Client: The target is a DNA-binding MarR family transcriptional regulator from Desulfobaculum.

Target sequence: MSDHDQAPKFDAIQSLVSFFPSLDTTAIQAAIDLMETASAMARCLEERFFRSVVSEGRFTVLALLFDAPEGRMTPSELACGAGVTRATITGLIDGLEREGHVERQNFDGDRRKLAVSLTERGREFLVGILPSFYELLEDIGTALPMSRRDTLASLLTRMREALA

Starting minibinder: SMTLKEKLEKFAKEARELREGFEKFDSEQAKKYARFLKALEKKLEELAASDFSDDDPKIKHKIRKAKEILEVLRKELRRMNEAAAANS

Modelled complex:
């Protein structure tokens, strides 16, 4: 059923924590539980959507271009937005261009300034798969009672702020 | 010209009309489109009822994205209707 048995590293870390009863075990457990949950969500998205529909990297490029105010982004802006290297983004753009989903165009008539934009085929592809992606996220989120979802969002925001 | 509120209301009505069009089909993809359009219709109605200035850039951005989604789904519904007519 699962892609892996439960990742043994989290079990090992949990076992070490319980060996030291003077630590704040509930705080440590909360961090471990969040890490395990994020890992499980990533596996779920890969298995249920990205493996068969579109790679996560290509999906990210399409989403960034769709959200771009002017409908285009340079490869540098895409790399920054996607949190990947320039080499990685170039490969993603090349693959999407081969499939007819994106195109490179000169920007402001400058032959040296290339921007990437969605083609009509790329927009149709993205919009066609968005409902399935959002349904999967909805299925995951509905494991939480509606009354608890704002509380979770607030707690996660506090944790993210502590990491700054 | 139309205010941002009027645009949101217009696009909410279009989302409803497209949803109703897809509901005539029994395919899984048409059902997913209809559900997605129902959510979009509700979001656009909520935005139209909210307070914002008529030049709010965040509202303008949401309108642009909604318009692009609706254009794609309008084309898709036309294709499905044409395919159904060819098979009748």
């Amino acid at each position: 059923m699962s892609d892996h048995d439960q990742a043994p590293k989290f079990d090992a870390i949990q076992s070490l924590v319980s060996f030291f009863p003077s630590l704040d075990t509930t705080a440590i457990q909360a961090a471990i539980d969040l890490m395990e949950t994020a890992s499980a969500m990533a596996r779920c998205l890969e298995e249920r959507f990205f493996r068969s529909v579109v790679s996560e990297g290509r999906f990210t490029v399409l989403a960034l271009l769709f959200d771009a105010p002017e409908g285009r982004m340079t490869p540098s802006e895409l790399a920054c937005g996607a949190g990947v290297t320039r080499a990685t983004i170039t490969g993603l753009i090349d693959g999407l261009e081969r499939e007819g989903h994106v195109e490179r165009q000169n920007f402001d008539g400058d032959r040296r300034k290339l921007a990437v934009s969605l083609t009509e085929r790329g927009r149709e592809f993205l919009v066609g798969i968005l409902p399935s992606f959002y349904e999967l996220l909805e299925d995951i989120g509905t494991a939480l009672p509606m009354s608890r979802r704002d509380t979770l969002a607030s707690l996660l925001t506090r944790m993210r702020e502590a990491l700054a | 010209s139309m205010t941002l509120k009027e645009k949101l209301e217009k696009f909410a009505k279009e989302a409803r009309e497209l949803r109703e069009g897809f509901e005539k089909f029994d395919s899984e993809q048409a059902k997913k489109y209809a559900r997605f359009l129902k959510a979009l219709e509700k979001k656009l109605e909520e935005l139209a009822a909210s307070d914002f200035s008529d030049d709010d850039p965040k509202i303008k951005h949401k309108i642009r994205k909604a318009k692009e989604i609706l254009e794609v789904l309008r084309k898709e519904l036309r294709r499905m209707n044409e395919a159904a007519a060819a098979n009748s």

Consultant: All structures and outcomes here are computed predictions, untested by experiment.

Client: The first trial is K32N with R64V. Binder K32 hydrogen-bonds to target S132, and R64 to the target backbone at F66, D67 and A68. Would dropping this variant mean missing a better binder?

Consultant: No, drop it; predicted binding declines. N32 only grazes the target and V64 loses contact. Binder K65 takes over some backbone bonding, apparently too little to compensate.

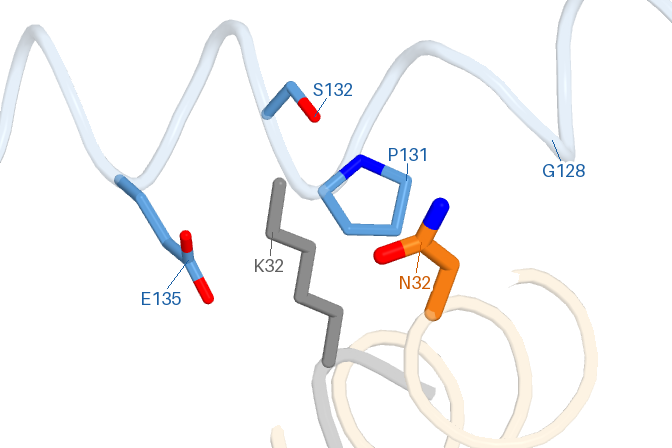
K32N beside target G128, P131, S132 and E135, with the old side chain gray, the new one orange and the target blue. Here and below, any dashes link polar atoms that lie close in one sampled model; the text goes by what most predictions agree on, which may be fewer bonds.

Client: In helix 3, E68 rests against target F66, while E76 has no stable contact. Do E68Q and E76R make a better or worse binder?

Consultant: A better one, by prediction, and it becomes the parent sequence. Q68 packs against target F66 and R123, and R76 brushes E124 and G128. Shedding negative charge near an acidic surface may help, though neither substitution is isolated.

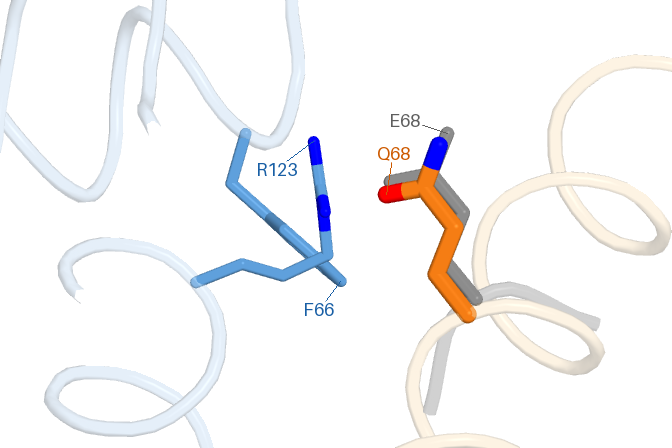
E68Q with target F66 and R123.

Client: K31 makes no lasting contact, and L73 lies against target V127. Do K31R and L73F weaken binding?

Consultant: No, predicted binding is stronger, and both join the parent sequence. R31 stays unengaged, while F73 spans target V127 and P131. The ring probably covers more hydrophobic surface, offsetting binder K32's lost bond to S132.

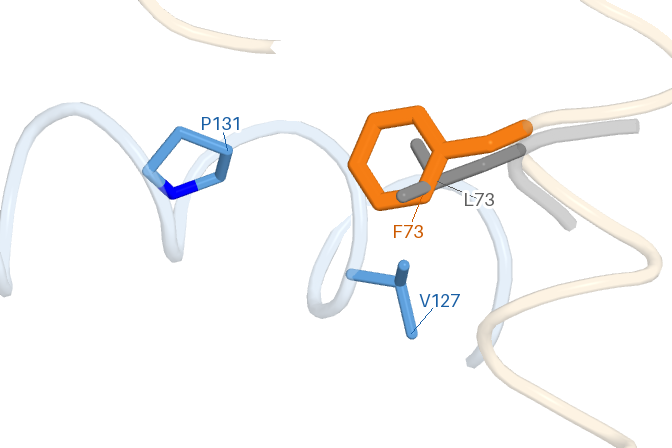
L73F with target V127 and P131.

Client: R35 forms salt bridges with target E135 and E138, I69 packs against F66 and V127, and R79 skims E124. Is R35L with I69W and R79K an improvement or a regression?

Consultant: A large predicted regression. No reliable complex emerges, so the new contacts are unknown. Leucine cannot form salt bridges, and tryptophan may be too bulky here.

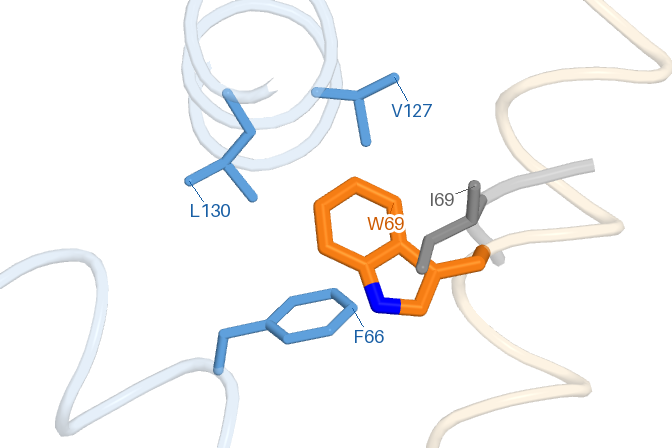
I69W with target F66, V127 and L130.

Client: V72 sits against target E124 and V127, and R76 now hydrogen-bonds to E124's backbone. Do V72I and R76N damage the interface?

Consultant: Yes, predicted binding suffers. I72 adds contact with target R123, but binder Q68 loses it. N76 no longer engages the target, probably because asparagine lacks arginine's reach.

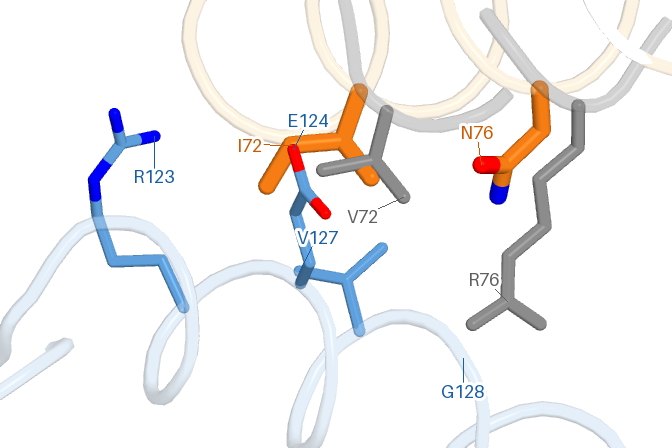
V72I and R76N with target R123, E124, V127 and G128.

Client: F36, in helix 2, packs against target L130, P131 and Y134, and I69 against F66 and V127. Do F36S and I69Y tighten or loosen the modelled complex?

Consultant: They loosen it greatly, leaving no dependable binding arrangement. Serine gives up a large hydrophobic surface, and tyrosine may crowd position 69, as tryptophan might.

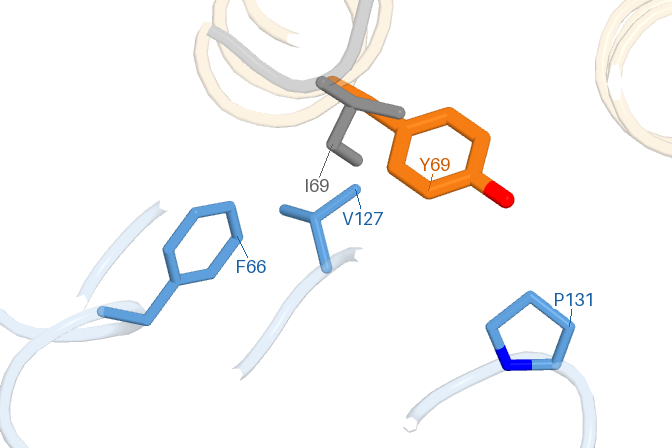
I69Y with target F66, V127 and P131.

Client: Q68 touches target F66 and R123, and F73 touches V127 and P131. Would I miss a better binder by skipping Q68D with F73L?

Consultant: No, predicted binding falls. D68 keeps the same neighbours but restores a negative charge, and L73 loses target P131. That fits the ring being useful, though either substitution could contribute.

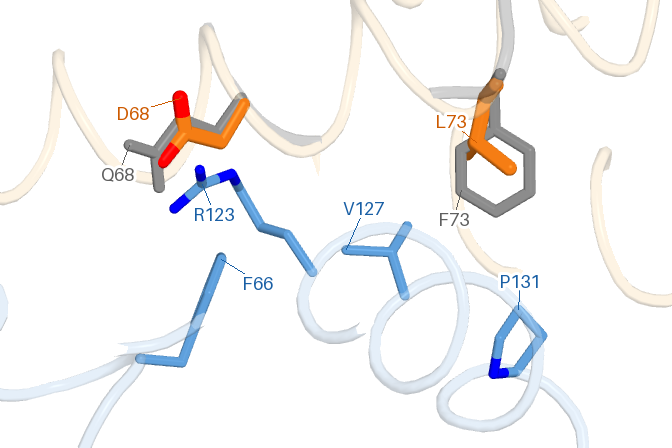
Q68D and F73L with target F66, R123, V127 and P131.

Client: K32 now pairs with target E135, H61 bonds to D67's backbone, and K75 pairs with E120 and E124. Is the binder better or worse with K32N, H61F and K75R?

Consultant: Worse, in the prediction. N32 hydrogen-bonds to target E135, F61 lies along the D67–P69 stretch, and R75 pairs only with E120. The added packing seemingly cannot repay the lost polar interactions.

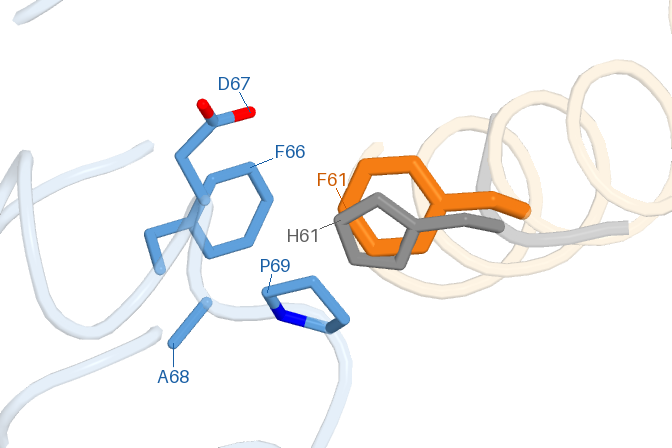
H61F with target F66, D67, A68 and P69.

Client: F36 covers target L130, P131 and Y134, and Q68 meets F66 and R123. Do F36L and Q68I make a weaker binder?

Consultant: Yes, it is predicted to be weaker. I68 retains its neighbours, but L36 misses target L130, suggesting that leucine underfills this patch.

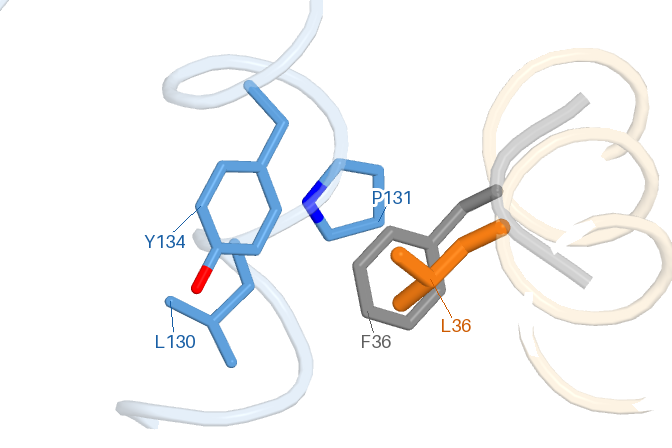
F36L with target L130, P131 and Y134.

Client: Take K32Q with F36Y, where the lysine pairs with target E135 and the ring covers L130, P131 and Y134. Improvement or regression?

Consultant: A predicted regression. Y36 keeps those contacts, while Q32 touches target S132 and hydrogen-bonds to E135. Losing the charge pair may cost something, as may adding a hydroxyl to a hydrophobic patch.

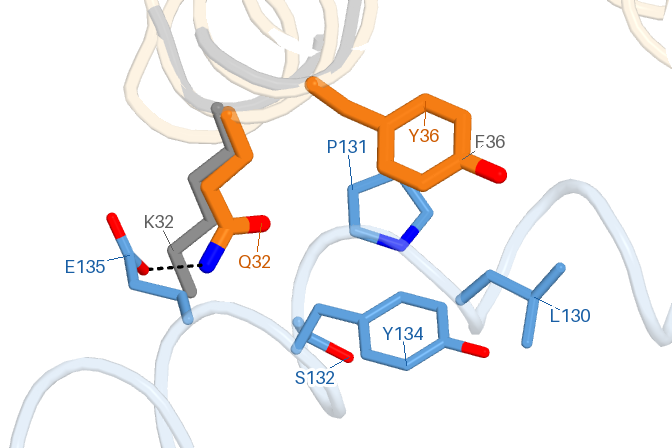
F36Y and K32Q with target L130, P131, S132, Y134 and E135.

Client: H61 bonds to the backbone of target D67, and V72 rests on E124 and V127. Would H61K with V72Q harm the interface?

Consultant: Yes, predicted binding suffers badly. K61 gains a salt bridge to target D67 and Q72 a hydrogen bond to E120, but binder Q68 loses R123 and K75 loses E124. A longer, polar residue at 72 may disturb the surrounding fit.

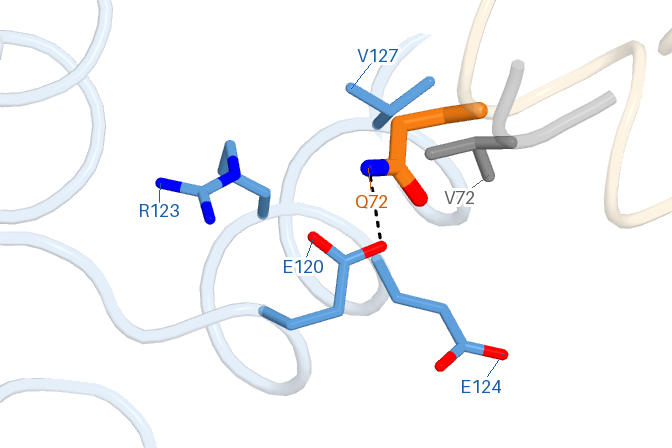
V72Q with target E120, R123, E124 and V127.

Client: K32 pairs with target E135, and F73 covers V127 and P131. Is the modelled complex tighter or looser with K32R and F73R?

Consultant: Much looser, with no trustworthy placement of the binder. R32 preserves the charge, so I suspect F73R more, since it brings a charge to hydrophobic surface.

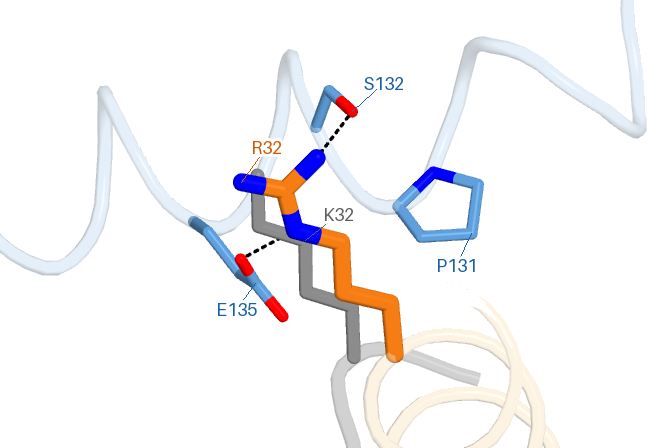
K32R with target P131, S132 and E135.

Client: R35 pairs with target E135 and E138, beside F36 on L130, P131 and Y134. If I set aside R35D with F36V, do I lose a better binder?

Consultant: No, predicted binding drops sharply, and the complex cannot be placed with confidence. Aspartate would likely repel those glutamates, and valine offers far less surface than phenylalanine.

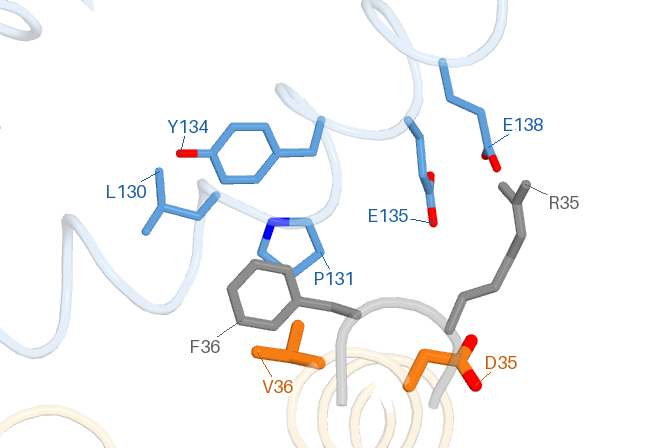
F36V and R35D with target L130, P131, Y134, E135 and E138.

Client: With F36 on target L130, P131 and Y134, and Q68 on F66 and R123, would F36Y plus Q68N give a better or worse binder?

Consultant: A far worse one, as predicted. Both keep their neighbours, and although binder K75 loses target E124, the contacts don't explain so large a decline.

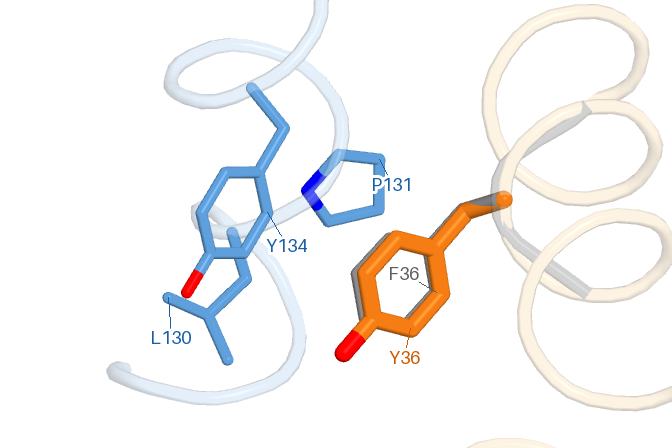
F36Y with target L130, P131 and Y134.

Client: H61 bonds to target D67's backbone, Q68 touches F66 and R123, and K75 pairs with E120 and E124. Do H61R, Q68S and K75Y weaken binding?

Consultant: Yes, predicted binding weakens. R61 disengages, S68 reaches only target F66, and Y75 simply leans on E124. The lost salt bridges and hydrogen bond are plausible causes.

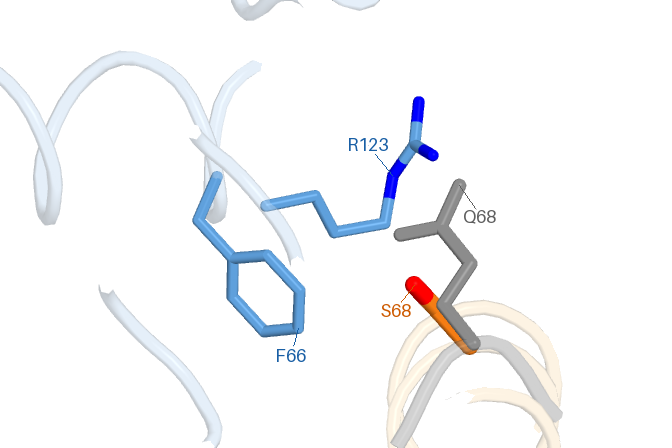
Q68S with target F66 and R123.

Client: R19 and K62 have no stable target contacts, and E28 lies near target E135. Is R19A with E28D and K62E an improvement or a regression?

Consultant: A predicted improvement, so this becomes the parent sequence. None of the new residues holds a target contact. Binder R31 gains a salt bridge to target E135, although K75 loses E124 and R64 loses A68. The shorter D28 may ease repulsion from E135, but the three substitutions share the credit.

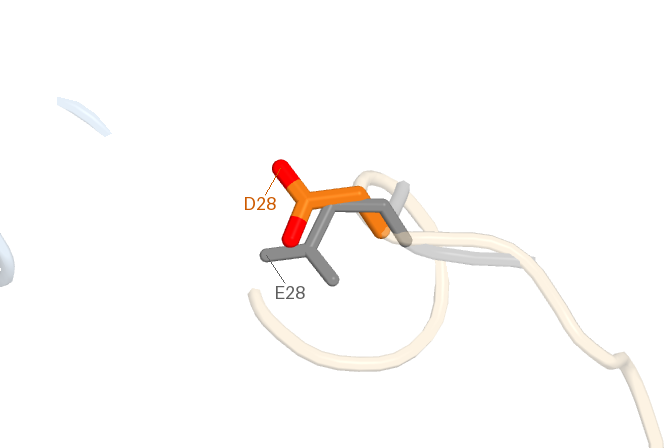
E28D, with no target residue near enough to be drawn.

Client: Which design is best overall?

Consultant: That last one, carrying R19A, E28D, K31R, K62E, E68Q, L73F and E76R. It is predicted to bind far better than the start, with a confidently modelled interface.

Final sequence: SMTLKEKLEKFAKEARELAEGFEKFDSDQARKYARFLKALEKKLEELAASDFSDDDPKIKHEIRKAKQILEVFRKRLRRMNEAAAANS

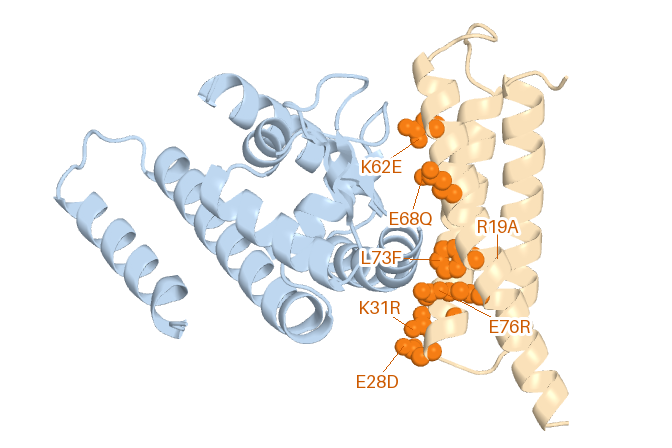
The final complex, with the target pale blue, the binder pale orange and side chains differing from the start as orange spheres.

Client: What does this target want from a binder?

Consultant: The predictions favor a hydrophobic centre bordered by positive charge. Binder F36 and F73 supply rings against target L130, P131, Y134 and V127, while the smaller I69 and V72 pack around F66 and V127. Binder R31, K32 and R35 meet target E135, with R35 also reaching E138, and K65, K75 and R79 pair with D67, E120 and E124 respectively. H61, R64 and R76 hydrogen-bond to the target backbone, and neutral Q68 lies against F66 and R123.

They disfavor smaller residues or tyrosine at 36, large aromatics at 69, polar or charged residues at 72 and 73, and removing positive charge at 32 or 35. Because substitutions always come in groups, each single-position preference remains an inference.